Side-chain requirements for a minibinder against an anchovy cystatin-B-like protein

A surface rich in glycine and small aliphatic residues offers a binder few large side chains to grip. Much of its polar chemistry lies in the backbone, whose amides and carbonyls need new hydrogen-bond partners once water is displaced. This is the problem posed by a site on the cystatin-B-like protein of Engraulis encrasicolus, formed mainly by a glycine-rich N-terminal segment and a short hydrophobic loop. The binder is a helical minibinder of 63 residues. All structures and effects described here come from computation, and none has been measured experimentally.

Target sequence: MAGGLGNVQDVTADIEAFCKEVKSTVEKHANKAYDVYTPKAFREQVVAGSNYFVKVHVGGEEYIHLRLFQDLPCNGGKREVHSLATNKTAADEILYF

Starting binder sequence: GRYVSPEEAYRVFNWIYERSPEAYYRVAREVKERAAEEGLNEDEFYDLLYRLSREYREYLLSN

In silico complex, binder last:
């Protein structure tokens, strides 16, 4: 469901920390080690919890987009990687996926 | 159910964004804060999102 998707924002300390926390999971899903892994921008989707769609620079002209989920406190407040989109460029807009 | 569907909540919530991104983000922050403070479940989350969004819509329509 694409409703509640906000505008593009500069990364915050919380989003940087979330991305760092899940880096090994992201590398596992991508089957690739990222020596460069720099979150650049994100959009938040208001859901029960929060979805974050994060644009991450991974070296050269290559970017990836992460779909990250923060669950409600009543459900334990888990932080998860729900999806990964690879082979993005700097020009690719952050879109719902 | 007596709870508002997520679709109904989003219809009003997204309407607010088109008029006032500031109000949109304020509503989002309030719902998240309230959900944490009161342990809201999914149904209660979307119901609160809808109710706050309607309050802001009424304000925006009055201007």
């Amino acid at each position: 469901m694409a409703g509640g998707l906000g505008n593009v924002q500069d990364v915050t300390a919380d989003i940087e920390a979330f991305c760092k926390e899940v880096k090994s999971t992201v590398e596992k899903h991508a089957n690739k080690a990222y020596d460069v892994y720099t979150p650049k921008a994100f959009r938040e989707q208001v859901v029960a919890g929060s979805n974050y769609f994060v644009k991450v620079h991974v070296g050269g002209e290559e970017y990836i987009h992460l779909r990250l989920f923060q669950d409600l406190p009543c459900n334990g407040g888990k932080r998860e990687v729900h999806s990964l989109a690879t082979n993005k460029t700097a020009a690719d807009e952050i879109l719902y996926f | 159910g007596r709870y508002v569907s997520p679709e109904e909540a989003y219809r009003v919530f997204n309407w607010i964004y088109e008029r006032s991104p500031e109000a949109y983000y304020r509503v989002a922050r309030e719902v998240k804060e309230r959900a944490a403070e009161e342990g809201l479940n999914e149904d209660e989350f979307y119901d609160l999102l809808y109710r706050l969004s309607r309050e802001y819509r009424e304000y925006l329509l009055s201007n």

Each variant is built from, and compared with, the best design so far, called the reference. Target residues are marked as such, and all others belong to the binder.

(1) Tyr24→His/Phe45→Glu ranks far worse than the starting design, which remains the reference. There, Tyr24 on helix 2 hydrogen-bonds to the backbone of target Gly4 and Leu5, while Phe45 on helix 3 lies against target Val46, Val47, Ala48 and Leu72. The variant cannot be placed reliably on the target. A carboxylate would plausibly be costly to bury against this nonpolar patch, but the effects of the two mutations cannot be separated.

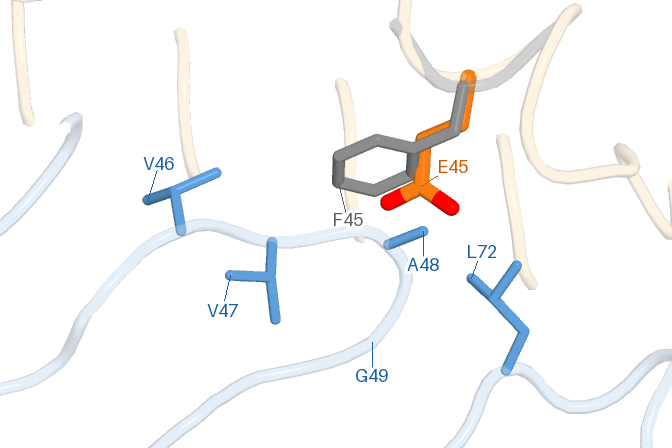
Phe45→Glu near target Val46, Val47, Ala48 and Leu72, with the variant overlaid on the reference pose, the old side chain gray, the new one orange and target residues blue. The close-ups each come from a single predicted structure, whose polar contacts are dashed; the text counts only contacts that most of the models share.

(2) Asn14→Asp is predicted to boost binding and enters the reference. Both side chains reach from helix 1 to hydrogen-bond with the backbone of target Gly4, so the contacts alone do not explain the gain. One possibility is that a charged carboxylate accepts a hydrogen bond from a backbone NH more strongly than a neutral amide does.

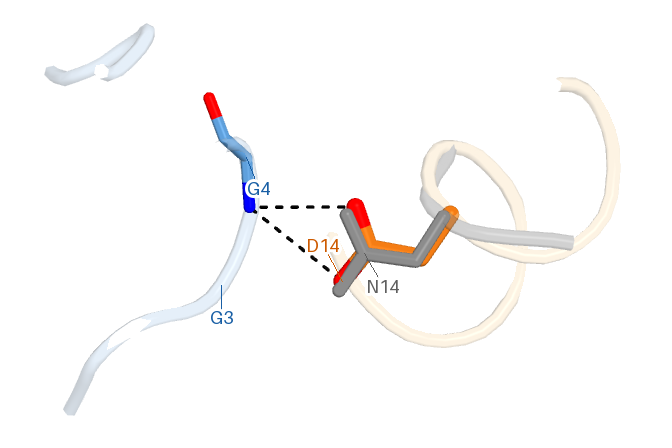
Asn14→Asp beside target Gly3 and Gly4.

(3) Asp14→Gly/Phe45→Trp scores below the reference and is discarded. Glycine gives up the hydrogen bond to target Gly4, and tryptophan covers target Val46 to Ala48 but misses target Leu72. Ala28 gains contact with target Val46, while Tyr10, Phe13 and Tyr46 each lose some packing. Either the missing carboxylate or the bulkier ring could be responsible.

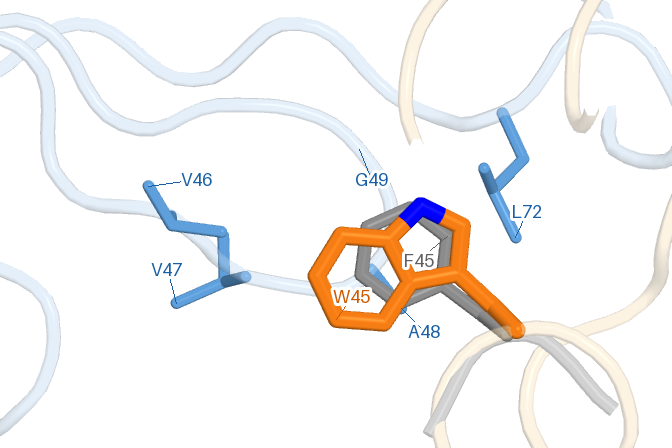
Phe45→Trp with target Val46 to Gly49 and Leu72.

(4) Phe13→Thr/Glu42→Leu is predicted to impair binding severely, and neither mutation is kept. In the reference, Phe13 on helix 1 rests against target Gly4 and Val46, and Glu42 on helix 3 against target Ala48. No dependable model of the new complex emerges. Threonine is short, polar and less suited to a helix, which might weaken the hydrophobic contact, although a contribution from Leu42 cannot be excluded.

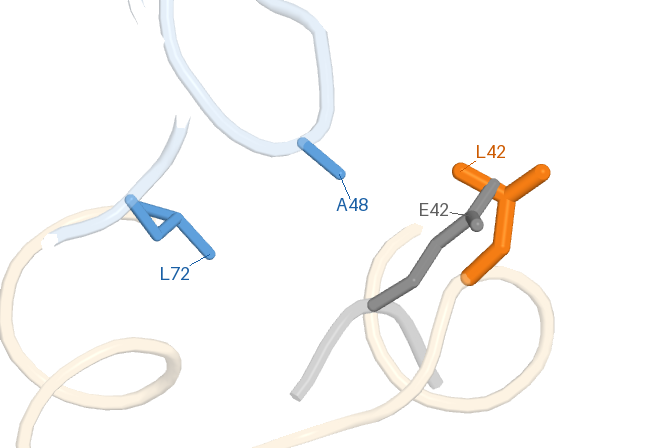
Glu42→Leu near target Ala48 and Leu72.

(5) Tyr10→Gln scores far below the reference, which is unchanged. The tyrosine on helix 1 spreads across target Met1, Gly3, Gly4 and Val46. Glutamine preserves the hydrogen bond to the backbone of target Val46, but its packing shrinks to target Gly3. Phe13 also leaves target Gly4, and Tyr24 loses its bond to the backbone of target Leu5. In this sequence background, the ring may help hold the target's N-terminal segment against the binder.

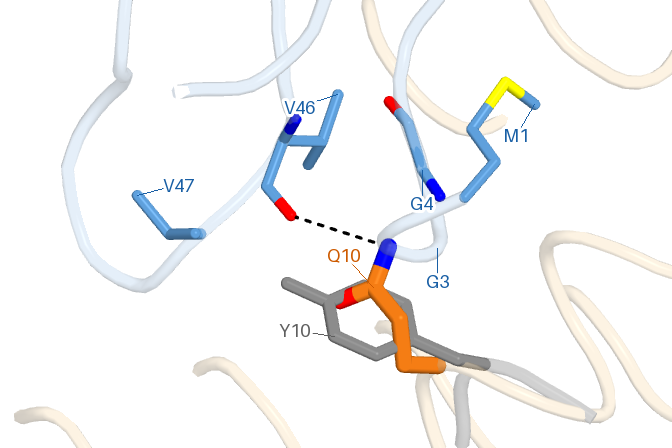
Tyr10→Gln among target Met1, Gly3, Gly4 and Val46.

(6) Phe13→Tyr leaves the ranking essentially unchanged, so phenylalanine stays. Either ring contacts target Gly4 and Val46, although Tyr24 no longer lies against target Gly4 in the variant. The added hydroxyl finds no hydrogen-bond partner on the target and appears to be tolerated without benefit.

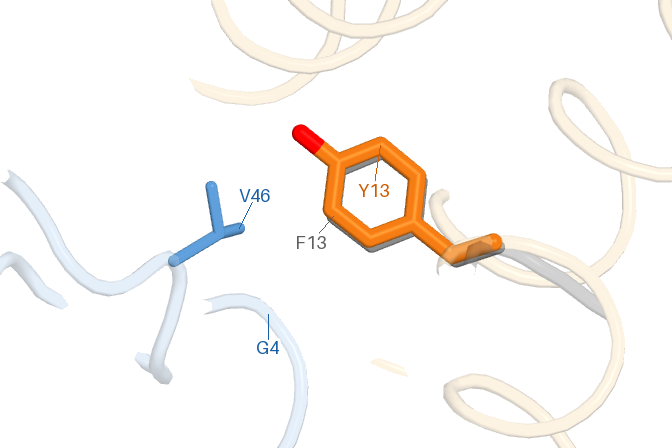
Phe13→Tyr with target Gly4 and Val46.

(7) Tyr17→Leu is predicted to improve binding and is carried forward. From helix 1, tyrosine only grazes target Asn7, whereas leucine settles against target Gly6. Because glycine leaves the main chain exposed, a compact aliphatic group may fit closely there. The neighbours also adjust: Tyr24 gains contact with target Gly6 and Tyr25 with target Gln9, Tyr10 exchanges target Met1 and Gly4 for target Ala2, and Phe13 leaves target Gly4.

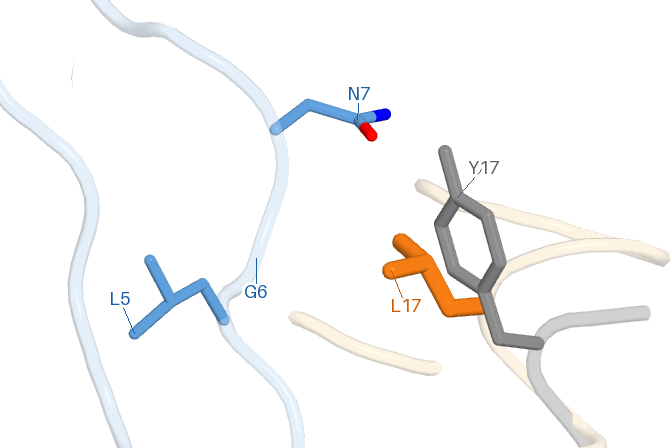
Tyr17→Leu alongside target Leu5, Gly6 and Asn7.

(8) Tyr10→Leu ranks about level with the reference and is not adopted. Leucine retains contact with target Gly3 but loses target Ala2 and Val46, including the backbone hydrogen bond. Leu17 and Tyr25 also lose some packing. New contacts to target Gly4, through packing by Phe13 and a backbone hydrogen bond from Tyr24, may compensate. In this background, position 10 apparently does not require an aromatic ring.

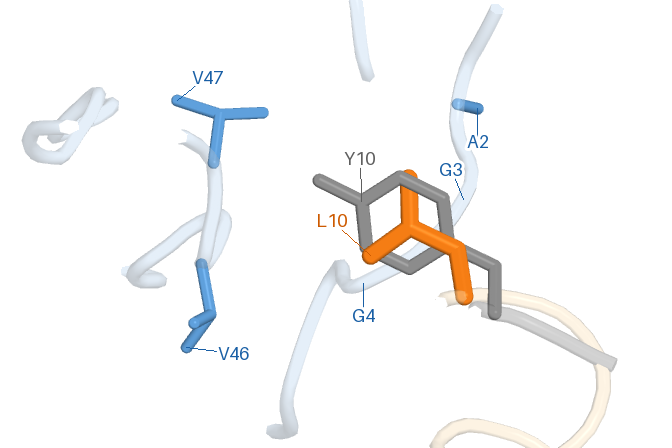
Tyr10→Leu near target Ala2, Gly3, Gly4 and Val46.

(9) Tyr25→Glu/Phe45→Met is predicted to diminish binding greatly, and the reference stands. Tyr25 on helix 2 hydrogen-bonds to the backbone of target Asn7 and leans on target Gln9, both of which glutamate scarcely reaches. Of the patch covered by Phe45, methionine retains only target Ala48. Leu17 and Tyr46 lose packing too, though Tyr24 and Lys32 gain hydrogen bonds to target Gly4 and Tyr52, respectively. Both rings probably supply useful surface, but their separate contributions are unresolved.

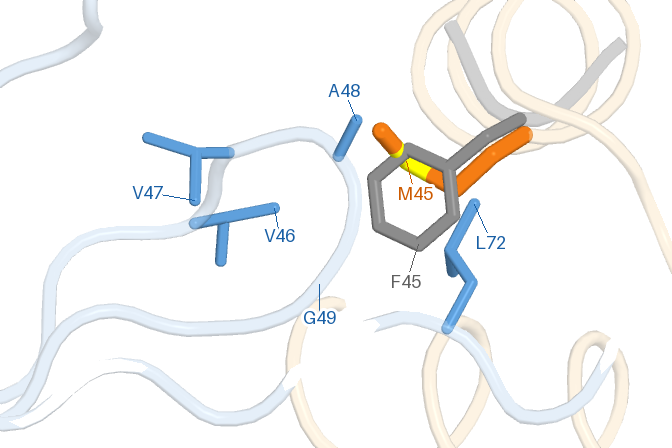
Phe45→Met with target Val46 to Gly49 and Leu72.

(10) Tyr10→Gln/Glu42→Ala ranks better and becomes the reference. Glutamine gives up packing against target Val46 but keeps the hydrogen bond to its backbone, stays against target Ala2 and Gly3, and adds a bond to the backbone of target Gly3. Ala42 only brushes target Ala48, on which glutamate rested. The new bond or the removal of a charge near nonpolar surface may help. The contrast with variant 5 could reflect Leu17, Ala42 or both.

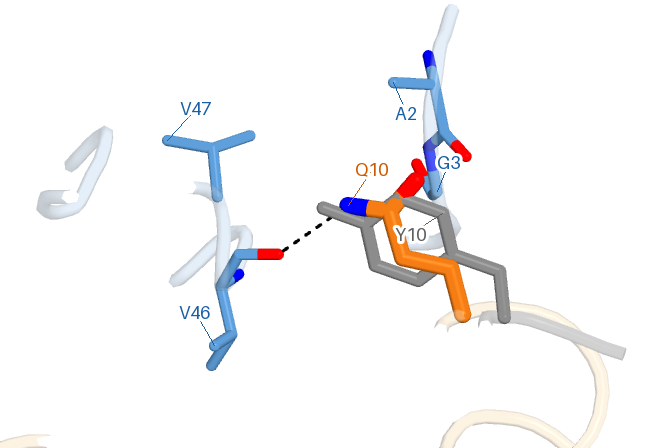
Tyr10→Gln among target Ala2, Gly3, Val46 and Val47.

(11) With Asp14→Ala, the design scores below the reference, and aspartate is retained. A methyl group cannot hydrogen-bond to the backbone of target Gly4 and makes only marginal contact with it. Tyr24 acquires a bond to that backbone, evidently without making up the loss. This single mutation supports the inference that the carboxylate's hydrogen bond is useful.

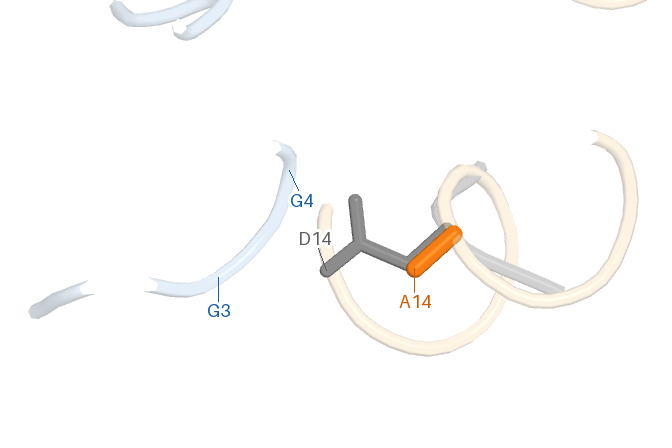
Asp14→Ala beside target Gly3 and Gly4.

(12) Ala36→Met has no appreciable effect on predicted binding and is not kept. The longer side chain extends from helix 2 to rest on target Pro73, which alanine hardly reaches. Such a peripheral contact may yield too little to outweigh the cost of ordering a flexible methionine.

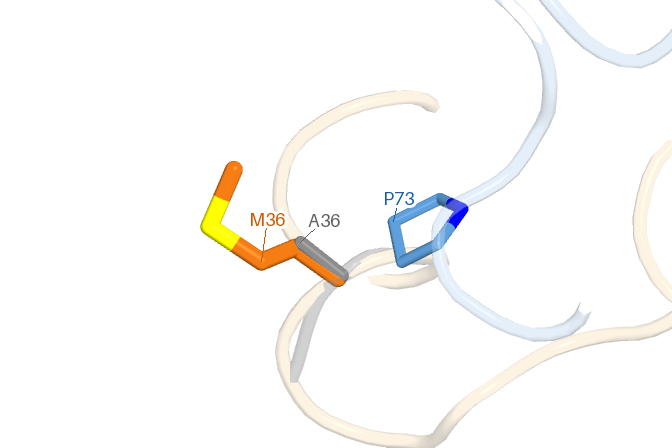
Ala36→Met next to target Pro73.

(13) Ala42→Ser scores on a par with the reference, which keeps alanine. Both residues sit at the fringe of target Ala48 and Leu72, and the serine hydroxyl adds no hydrogen bond to the target. This position seems indifferent to a modest change in the polarity of a small side chain.

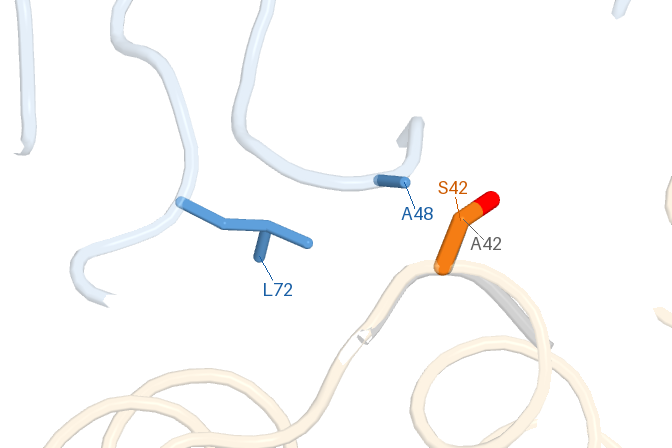
Ala42→Ser near target Ala48 and Leu72.

(14) Phe13→Trp ranks far worse and is discarded. Tryptophan keeps the contact with target Val46 and, along with Gln10, gains one with target Gly4, but Leu17 parts from target Gly6. These changes do not readily explain so large a decline. The indole may be too broad for the space available, disturbing the fit of helix 1 even as it touches more of the target.

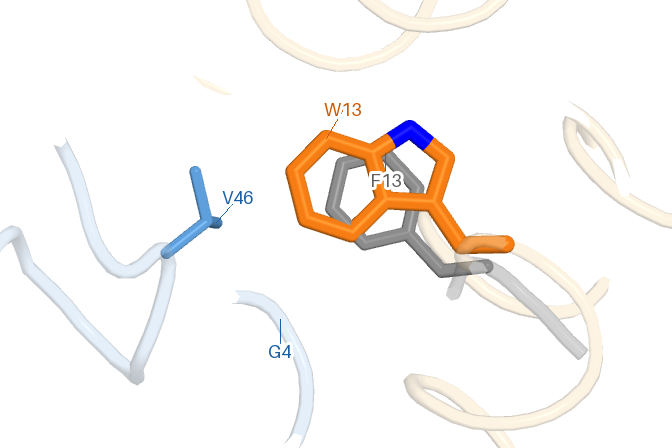
Phe13→Trp with target Gly4 and Val46.

(15) Asp14→Arg/Leu17→Asp is predicted to impair binding sharply, so both mutations are dropped. Arginine lies against target Gly4 without the hydrogen bond, and Asp17 only skims target Leu5 and Gly6, whereas leucine fits against target Gly6 and Asn7. Tyr24 loses target Gly6, and Tyr25 loses target Asn7 and Gln9. Although Tyr24 and Lys32 form new bonds to target Glu44 and Ser50, respectively, the pair appears to loosen the hold on the target's N-terminal segment.

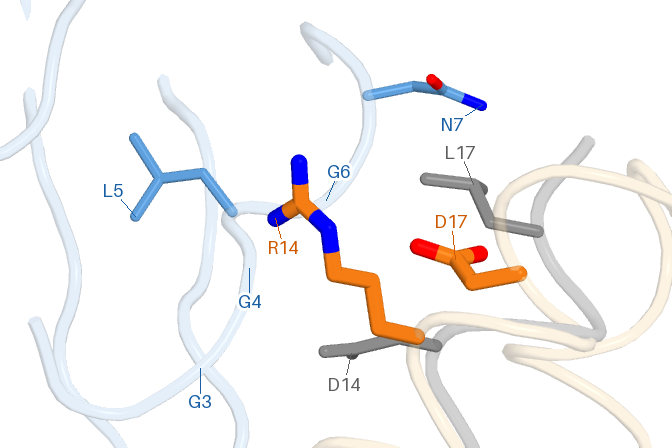
Asp14→Arg/Leu17→Asp along target Gly3 to Asn7.

(16) Phe13→Leu/Leu48→Ala scores above the reference and replaces it. Leu13 maintains contact with target Val46, while Gln10 and Tyr24 close against target Gly4, with Tyr24 also bonding to its backbone. Binder position 48, on helix 3, has no persistent target contact before or after. A smaller residue at position 13 may let its neighbours approach more closely, but an indirect effect of Leu48→Ala on the helical bundle is also possible.

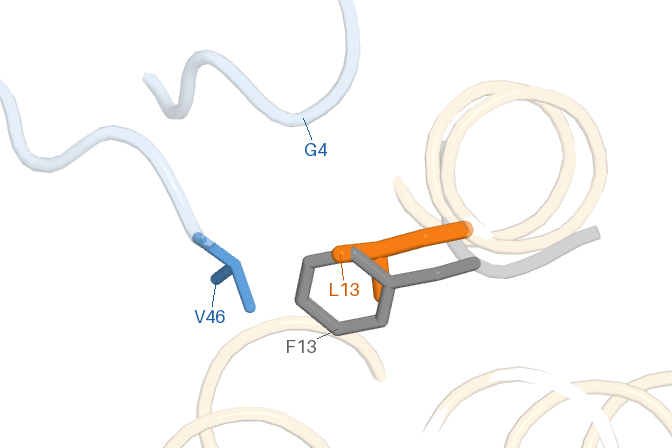
Phe13→Leu with target Gly4 and Val46.

(17) Gln10→Tyr is predicted to diminish binding, and glutamine stays. Tyrosine adds packing against target Met1 and Val46, and Pro6 and Glu7 also meet target Met1. However, the hydrogen bond to the backbone of target Gly3 disappears, and Leu17 loses target Asn7. In this background, those interactions seem to be worth more than extra contact with a probably mobile chain end.

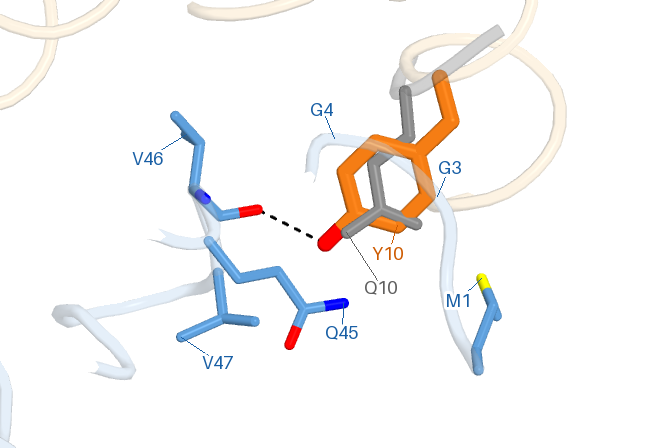
Gln10→Tyr among target Met1, Gly3, Gly4 and Val46.

The best design overall is variant 16, which ranks far better than the start and has a confidently predicted interface. It carries Tyr10→Gln/Phe13→Leu/Asn14→Asp/Tyr17→Leu/Glu42→Ala/Leu48→Ala.

Final binder sequence: GRYVSPEEAQRVLDWILERSPEAYYRVAREVKERAAEEGLNADEFYDALYRLSREYREYLLSN

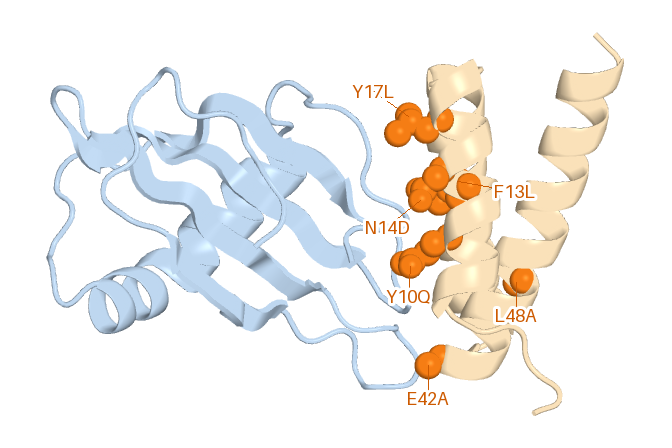
The final complex, with the target pale blue, the binder pale orange and side chains that differ from the start shown as orange spheres.

Along the target's N-terminal segment, the predictions favor side chains that hydrogen-bond to exposed backbone, supported by compact hydrophobic neighbours. Aspartate is preferred at position 14, where it bonds to target Gly4, and leucine at position 17, against target Gly6 and Asn7. Gln10 bridges the backbones of target Gly3 and Val46, although its advantage over tyrosine depends on the surrounding sequence. Position 13 suits a medium-sized hydrophobic group against target Val46, with leucine, phenylalanine and tyrosine all accommodated. On helix 2, Tyr24 bonds to the backbone of target Gly4, Gly6 and Glu44, and Tyr25 to that of target Asn7.

Around the target's hydrophobic loop, the favored design provides broad nonpolar cover, with Phe45 spanning target Val46 to Ala48 and Leu72. Tyr46 and Leu49 extend that cover, and Lys32 forms a salt bridge with target Glu44, but none of these three is tested by mutation. At the rim, alanine and serine serve about equally at position 42, and methionine brings no predicted gain at position 36.

The predictions argue directly against tryptophan at position 13 and alanine at position 14. On the weaker evidence of paired mutations, they also disfavor replacing Tyr24, Tyr25 or Phe45, or introducing threonine at position 13, glycine or arginine at 14, or aspartate at 17. Overall, they favor a close fit and hydrogen bonds to the target's backbone over added bulk.